The target was small ribosomal subunit protein bS20 from unclassified Candidatus Omnitrophota.

Target sequence: MPIKHAALKQIRKDRKRQERNQAVRSELKTLTKGLRALLSAQKLEEAKMLLQQLAKQYDHAVSKGIIHRNTASRHKSRLMRRLHQAATRSP

Starting binder sequence: GKEKAERILEKSEKLLEKYAEKEKGSLLSWVISDAQEPIEKYKAGELDPEEALRQLIQDMAFMVLIFGPSPVYDEFVKILNQ

Co-folded model of the target and the binder:
Amino acid sequence: MPIKHAALKQIRKDRKRQERNQAVRSELKTLTKGLRALLSAQKLEEAKMLLQQLAKQYDHAVSKGIIHRNTASRHKSRLMRRLHQAATRSP
Amino acid sequence: GKEKAERILEKSEKLLEKYAEKEKGSLLSWVISDAQEPIEKYKAGELDPEEALRQLIQDMAFMVLIFGPSPVYDEFVKILNQ
């Protein structure tokens, strides 16, 4: 069953990568947490600068083979959208 | 197939809605919200079910990368095994 088998194989590979790449995981998590806090506080210029740093870390993770380029591209786009949404929500 | 992908997406929608409420206010809620997007696009006719499932699997794998093992991920794997 192609979808079920392929999905399980992908999940196992991603868990193994997580275990080996804890430093990259920790940095991505720290930057994401920081971005969320800045957006919640409406510190949009600081959030924009942190998002640029986070985008560089996504690119770094791609170059090391930790995440797929398409996955990184989608998540970078989602983060940018969150920044734009926070900017238009302006208190 | 297509029909299997559709069934997985429907079950996953219910799973993600459950955990979106349960994890409200947490950092995990961002990733749960992101994982709902391919399902929403599938329902809107913007993605075929197999591509939507592929993106969902990628988003769930990314969740494990950032947060490690979690109940929402474990339940998603159970759905895939059905």
């Amino acid at each position: 069953m192609p979808i079920k088998h392929a999905a399980l194989k992908q999940i196992r590979k991603d868990r193994k990568r997580q275990e080996r790449n804890q430093a990259v995981r920790s940095e991505l998590k720290t930057l994401t947490k920081g971005l969320r806090a800045l957006l919640s506080a409406q510190k949009l210029e600081e959030a924009k600068m942190l998002l640029q740093q986070l985008a560089k870390q996504y690119d770094h993770a791609v170059s090391k083979g930790i995440i797929h380029r398409n996955t990184a591209s989608r998540h970078k786009s989602r983060l940018m959208r969150r920044l734009h949404q926070a900017a238009t929500r302006s208190p | 197939g297509k029909e299997k992908a559709e069934r997985i997406l429907e079950k996953s929608e219910k799973l993600l809605e459950k955990y979106a409420e349960k994890e409200k206010g947490s950092l995990l809620s961002w990733v749960i919200s992101d994982a709902q997007e391919p399902i929403e696009k599938y329902k809107a006719g913007e993605l075929d079910p197999e591509e939507a499932l592929r993106q969902l699997i990628q988003d769930m794998a990314f969740m494990v990368l950032i947060f490690g093992p979690s109940p929402v991920y474990d339940e998603f794997v159970k759905i895939l095994n059905q």

All structures and binding outcomes described here were computed predictions, and none was measured experimentally.

## Step 1: S33→E

Binder S33, in helix 2, only grazed target R82. Replacing it with glutamate left predicted binding about the same, so the starting sequence remained the working design. E33 formed a salt bridge with target R82, which may have added little because binder D34 already paired with that arginine.

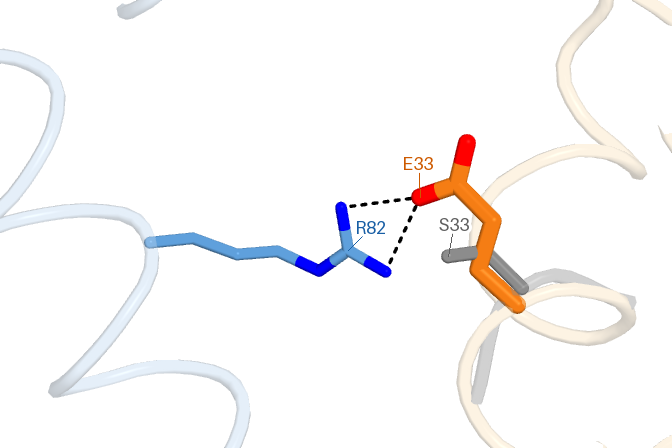
S33→E beside target R82, with the old side chain in gray, the new one in orange and the target residue in blue. Only one of the repeated predictions is pictured each time, with dashes for its possible hydrogen bonds; the text goes by what most predictions agree on, which may be fewer bonds.

## Step 2: D59→Y

In helix 3, binder D59 formed salt bridges with target R74 and R78 and a hydrogen bond with target H75. Tyrosine brought a large predicted loss and was rejected. The variant could not be placed reliably on the target. The substitution probably removed an important charge pairing, and the bulky ring may also have fitted poorly.

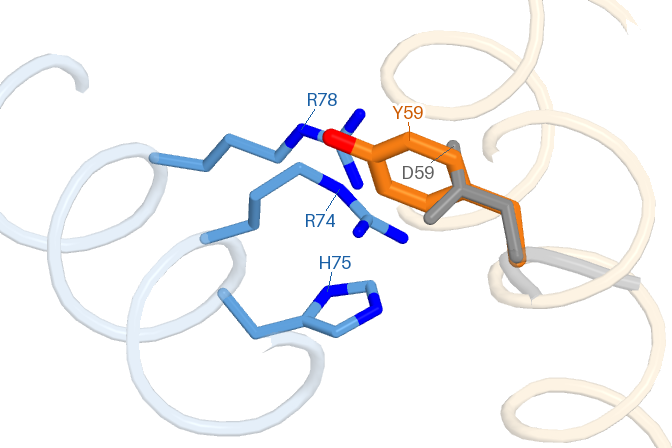
D59→Y, with the variant laid onto the earlier design's pose near target R74, H75 and R78.

## Step 3: P69→E

Binder P69 lay in a loop and had no lasting contact with the target. Glutamate made no appreciable difference to the prediction, and proline stayed. E69 found no steady partner either, suggesting that added negative charge does little without one.

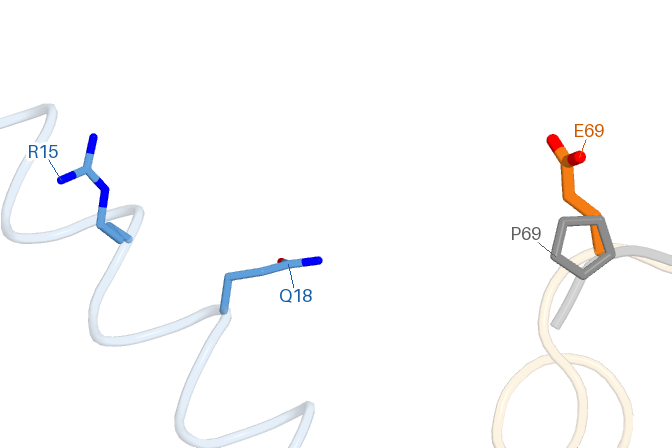
P69→E, shown with target R15 and Q18.

## Step 4: A61→G

Binder A61, in helix 3, made no consistent target contact. Glycine gave neither a predicted gain nor a loss and was not kept. It also stayed clear of the target, and although glycine tends to destabilize helices, no such cost was apparent.

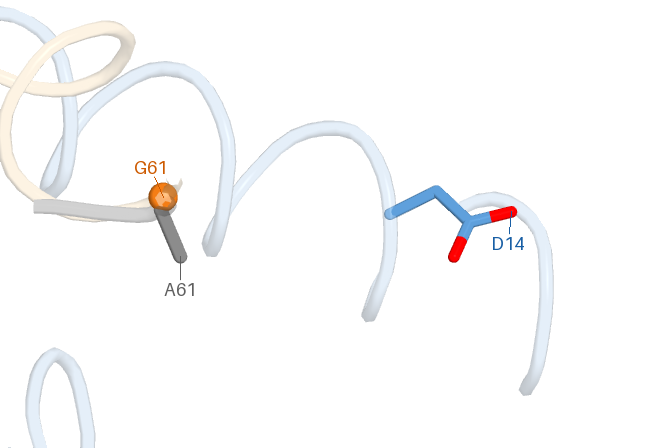
A61→G, shown with target D14.

## Step 5: I66→Y

The binder's I66, in helix 3, rested against target L28 and K29. A large predicted loss followed its replacement by tyrosine, so isoleucine was retained. No dependable binding arrangement emerged for the variant. A plausible reading is that this patch suits a compact aliphatic side chain and cannot accommodate a longer ring with a polar tip.

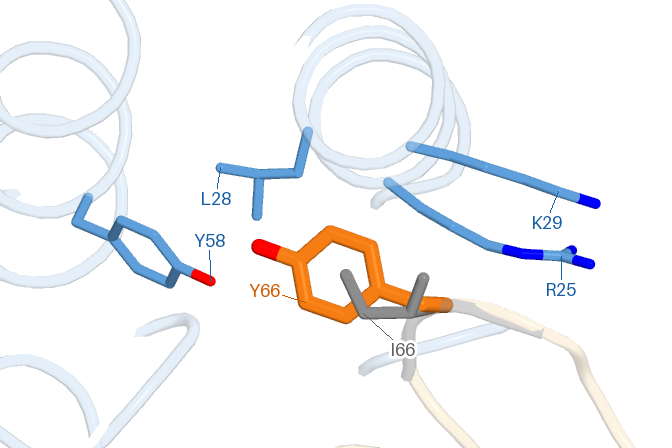
I66→Y, with the variant overlaid on the earlier design's pose beside target R25, L28, K29 and Y58.

## Step 6: N81→R

Binder N81, near the end of helix 4, had no stable partner on the target. With arginine the prediction was essentially unchanged, and the working design stood. R81 made a backbone hydrogen bond with target K4, while binder Q58 stopped packing against target R74. The two changes may have offset each other.

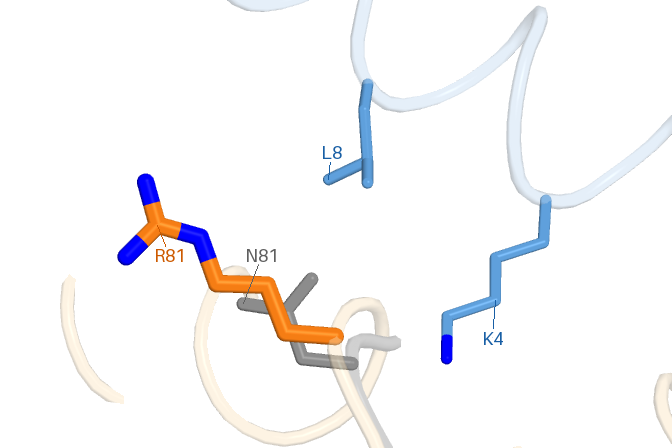
N81→R near target K4 and L8.

## Step 7: Q55→F

In helix 3, binder Q55 lay against target R74. Phenylalanine was predicted to bind about as well and was not adopted. The ring packed against the same arginine, but binder Q58 lost its packing there and binder D59 lost its hydrogen bond to target H75. Either side chain seemed able to supply the contact at position 55.

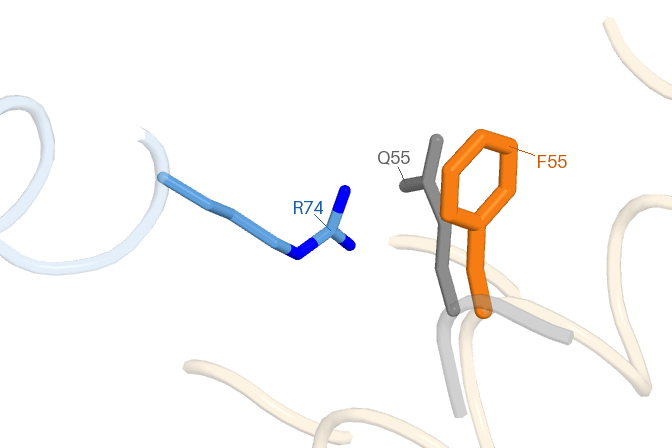
Q55→F beside target R74.

## Step 8: N81→Q

Binder N81, still without a steady target contact, was next lengthened to glutamine. The predicted outcome was neutral, so asparagine remained. Q81 made a backbone hydrogen bond with target K4 and touched target L8, and binder F76 came to rest on target I11. As with arginine, extra contacts from helix 4 brought no benefit, perhaps because they were peripheral to the main site.

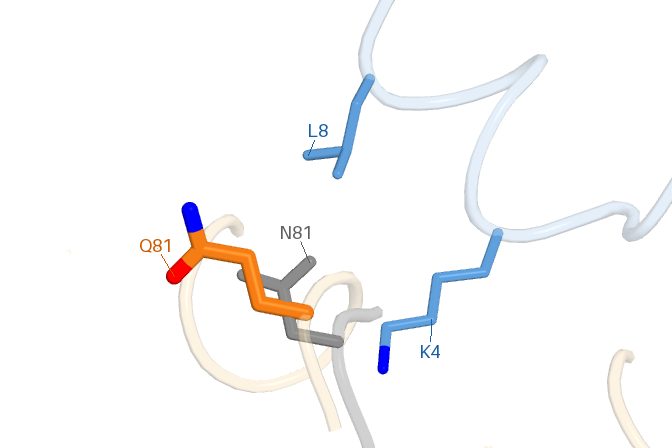
N81→Q near target K4 and L8.

## Step 9: G25→D

The binder's loop residue G25 had a backbone hydrogen bond with target R36. Aspartate produced no clear predicted change and was set aside. D25 only brushed that arginine, and the hydrogen bond was gone. The carboxylate was apparently not placed to form a salt bridge.

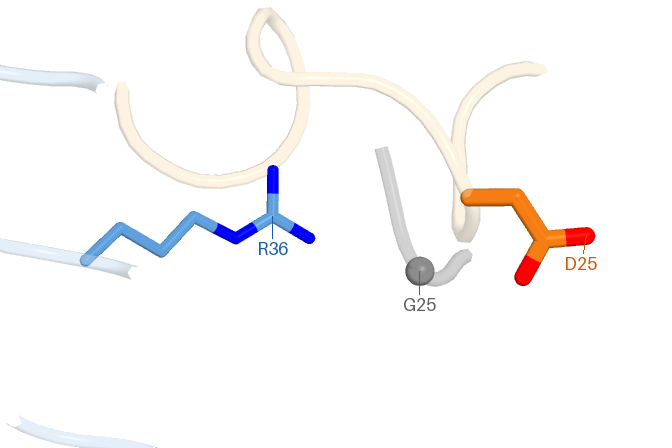
G25→D beside target R36.

## Step 10: F62→Y

Binder F62, in helix 3, nestled against target Y58, T71 and H75. Tyrosine came out about level in predicted binding, and phenylalanine was kept. Y62 preserved the packing and added a hydrogen bond to target Y58, while binder D59 lost its bond to target H75. The aromatic ring common to both residues probably did most of the work.

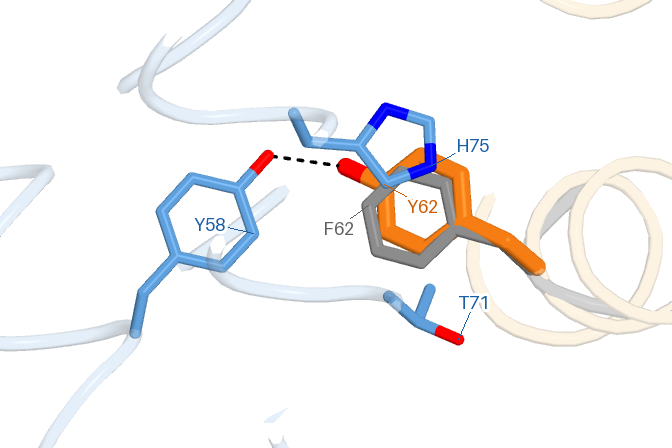
F62→Y among target Y58, T71 and H75.

## Step 11: L27→D

Binder L27, in the loop before helix 2, leaned on target K33 and R36. Aspartate gave a predicted gain and entered the working design. D27 still packed against target K33 and now formed salt bridges with both basic residues. A carboxylate likely complemented this positively charged patch better than a hydrocarbon side chain did.

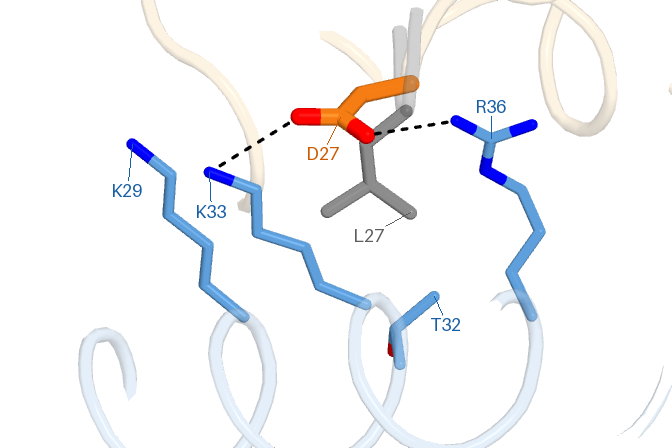
L27→D with target K29, T32, K33 and R36.

## Step 12: V31→S

Binder V31, in helix 2, had no persistent contact with the target. Serine produced a large predicted gain and was carried forward alongside D27. S31 had no steady target contact either. Elsewhere, binder F62 gained packing against target I67, and binder S26 lost its backbone hydrogen bond with target R36. These small shifts did not explain so large an effect. The smaller, polar residue may have changed how helix 2 settled within the binder.

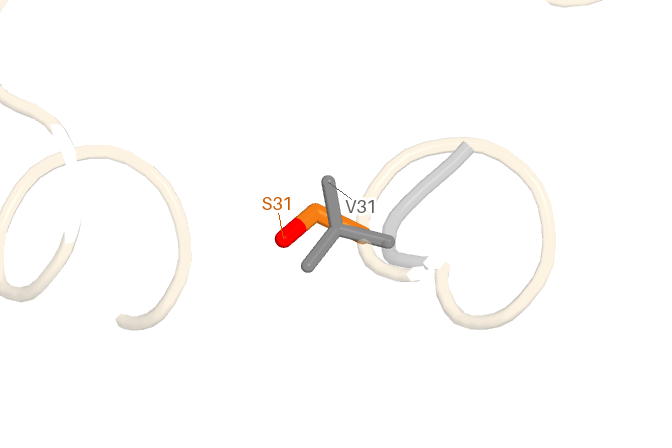
V31→S, with no target residue close enough to be drawn.

## Step 13: Q58→N

In the working design, binder Q58 in helix 3 hydrogen-bonded to target R74. Shortening it to asparagine yielded a predicted gain, and the substitution was kept with D27 and S31. N58 retained the bond to target R74 and added both a hydrogen bond and packing with target T71. The shorter side chain probably held its amide where it could engage both residues.

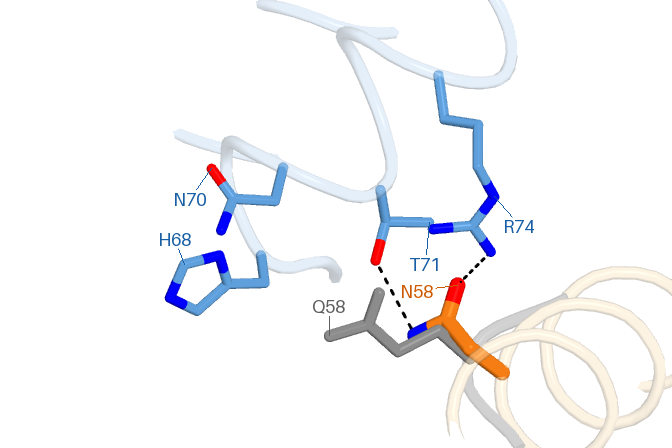
Q58→N with target H68, N70, T71 and R74.

## Step 14: D27→I

Binder D27 packed against target K33 and formed salt bridges with target K33 and R36. Isoleucine led to a predicted loss, so aspartate stayed. I27 kept the packing but could not pair with either charge. Binder S26 and S29 gained hydrogen bonds to target R36, and binder L65 reached target N21, but these apparently did not make up for the salt bridges.

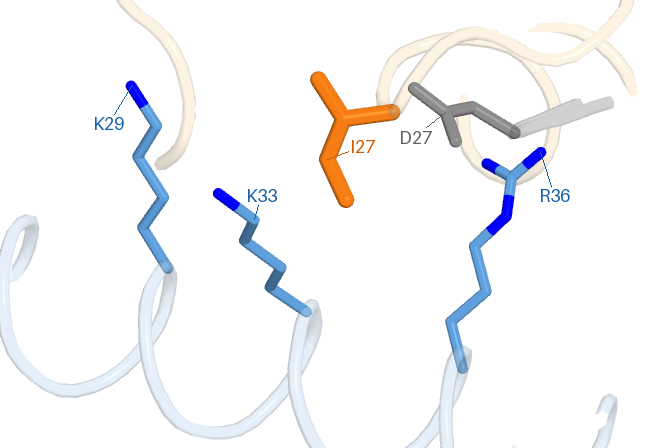
D27→I near target K29, K33 and R36.

## Step 15: W30→Q

Binder W30, in helix 2, packed against target T32, L35, R36, L39, L79 and R82, and had a backbone hydrogen bond with that last arginine. The predicted loss with glutamine was large, and tryptophan was retained. Of those contacts, Q30 kept only the packing against target R82. A small, flexible amide presumably could not replace the broad nonpolar surface with which the indole spanned the target's helices.

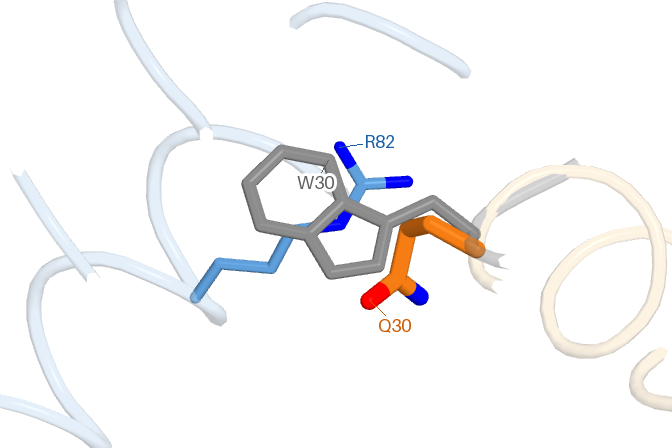
W30→Q beside target R82, with the old binder laid onto the new pose.

## Step 16: D27→M

Binder D27, still paired with target K33 and R36, was changed to methionine. The result was a predicted loss, and the working design was unchanged. M27 lay against target K33 without the salt bridges, while binder S26 and S29 again hydrogen-bonded to target R36. Leucine, isoleucine and methionine had all fared worse than aspartate, which pointed to charge as the likely advantage here.

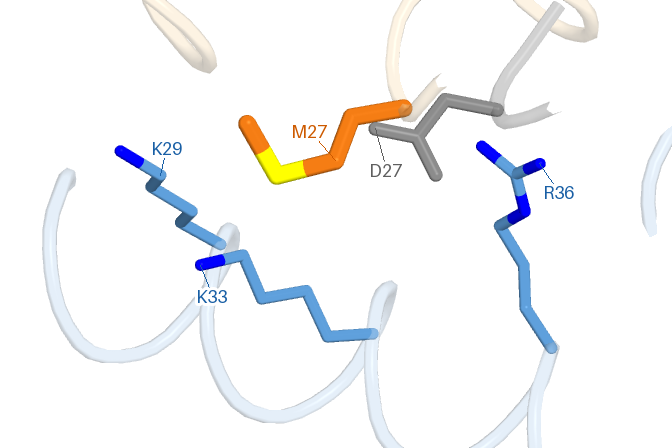
D27→M near target K29, K33 and R36.

## Step 17: E10→A

Binder E10, in helix 1, made no regular contact with the target. Alanine left the prediction much as it was and was not carried forward. A10 was likewise out of contact, so the position probably contributed little to the interface.

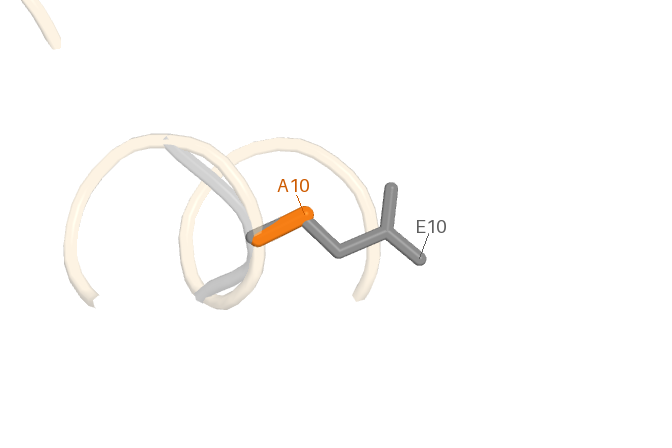
E10→A, with no target residue near enough to be shown.

## The final design

The best design combined L27→D + V31→S + Q58→N. It showed a large predicted gain over the start, and its interface was modelled with confidence.

Final binder sequence: GKEKAERILEKSEKLLEKYAEKEKGSDLSWSISDAQEPIEKYKAGELDPEEALRQLINDMAFMVLIFGPSPVYDEFVKILNQ

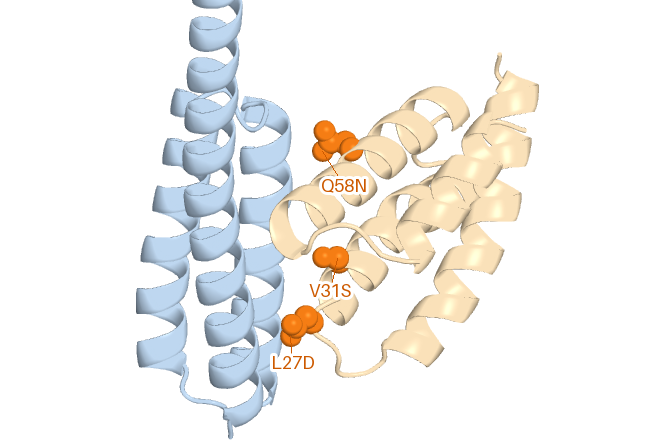
The whole final complex, with the target in pale blue, the binder in pale orange and the side chains that differ from the start as orange spheres.

## What the target wanted from a binder

The predictions favored nonpolar anchors flanked by acidic residues that directly met the target's lysine and arginine side chains. Binder W30 supplied a broad aromatic anchor, and the aliphatic binder I66 fitted against target L28 and K29. Binder position 62 accepted either phenylalanine or tyrosine against target Y58, T71 and H75. Binder L65 and F67 added packing but were never varied.

Aspartate was favored at binder position 27, facing target K33 and R36, and at binder position 59, facing target R74, H75 and R78. Binder D34 and E37 between them engaged target R78, R81 and R82, though neither was tested. Asparagine was preferred to glutamine at binder position 58, where it reached target T71 as well as R74. Serine was strongly preferred to valine at binder position 31, for reasons the contacts left unclear.

The substitutions to avoid, by these predictions, were tyrosine at binder positions 59 and 66, glutamine at 30 and nonpolar residues at 27. Further acidic residues at binder positions 25, 33 and 69, and extra contacts from position 81, brought no predicted gain.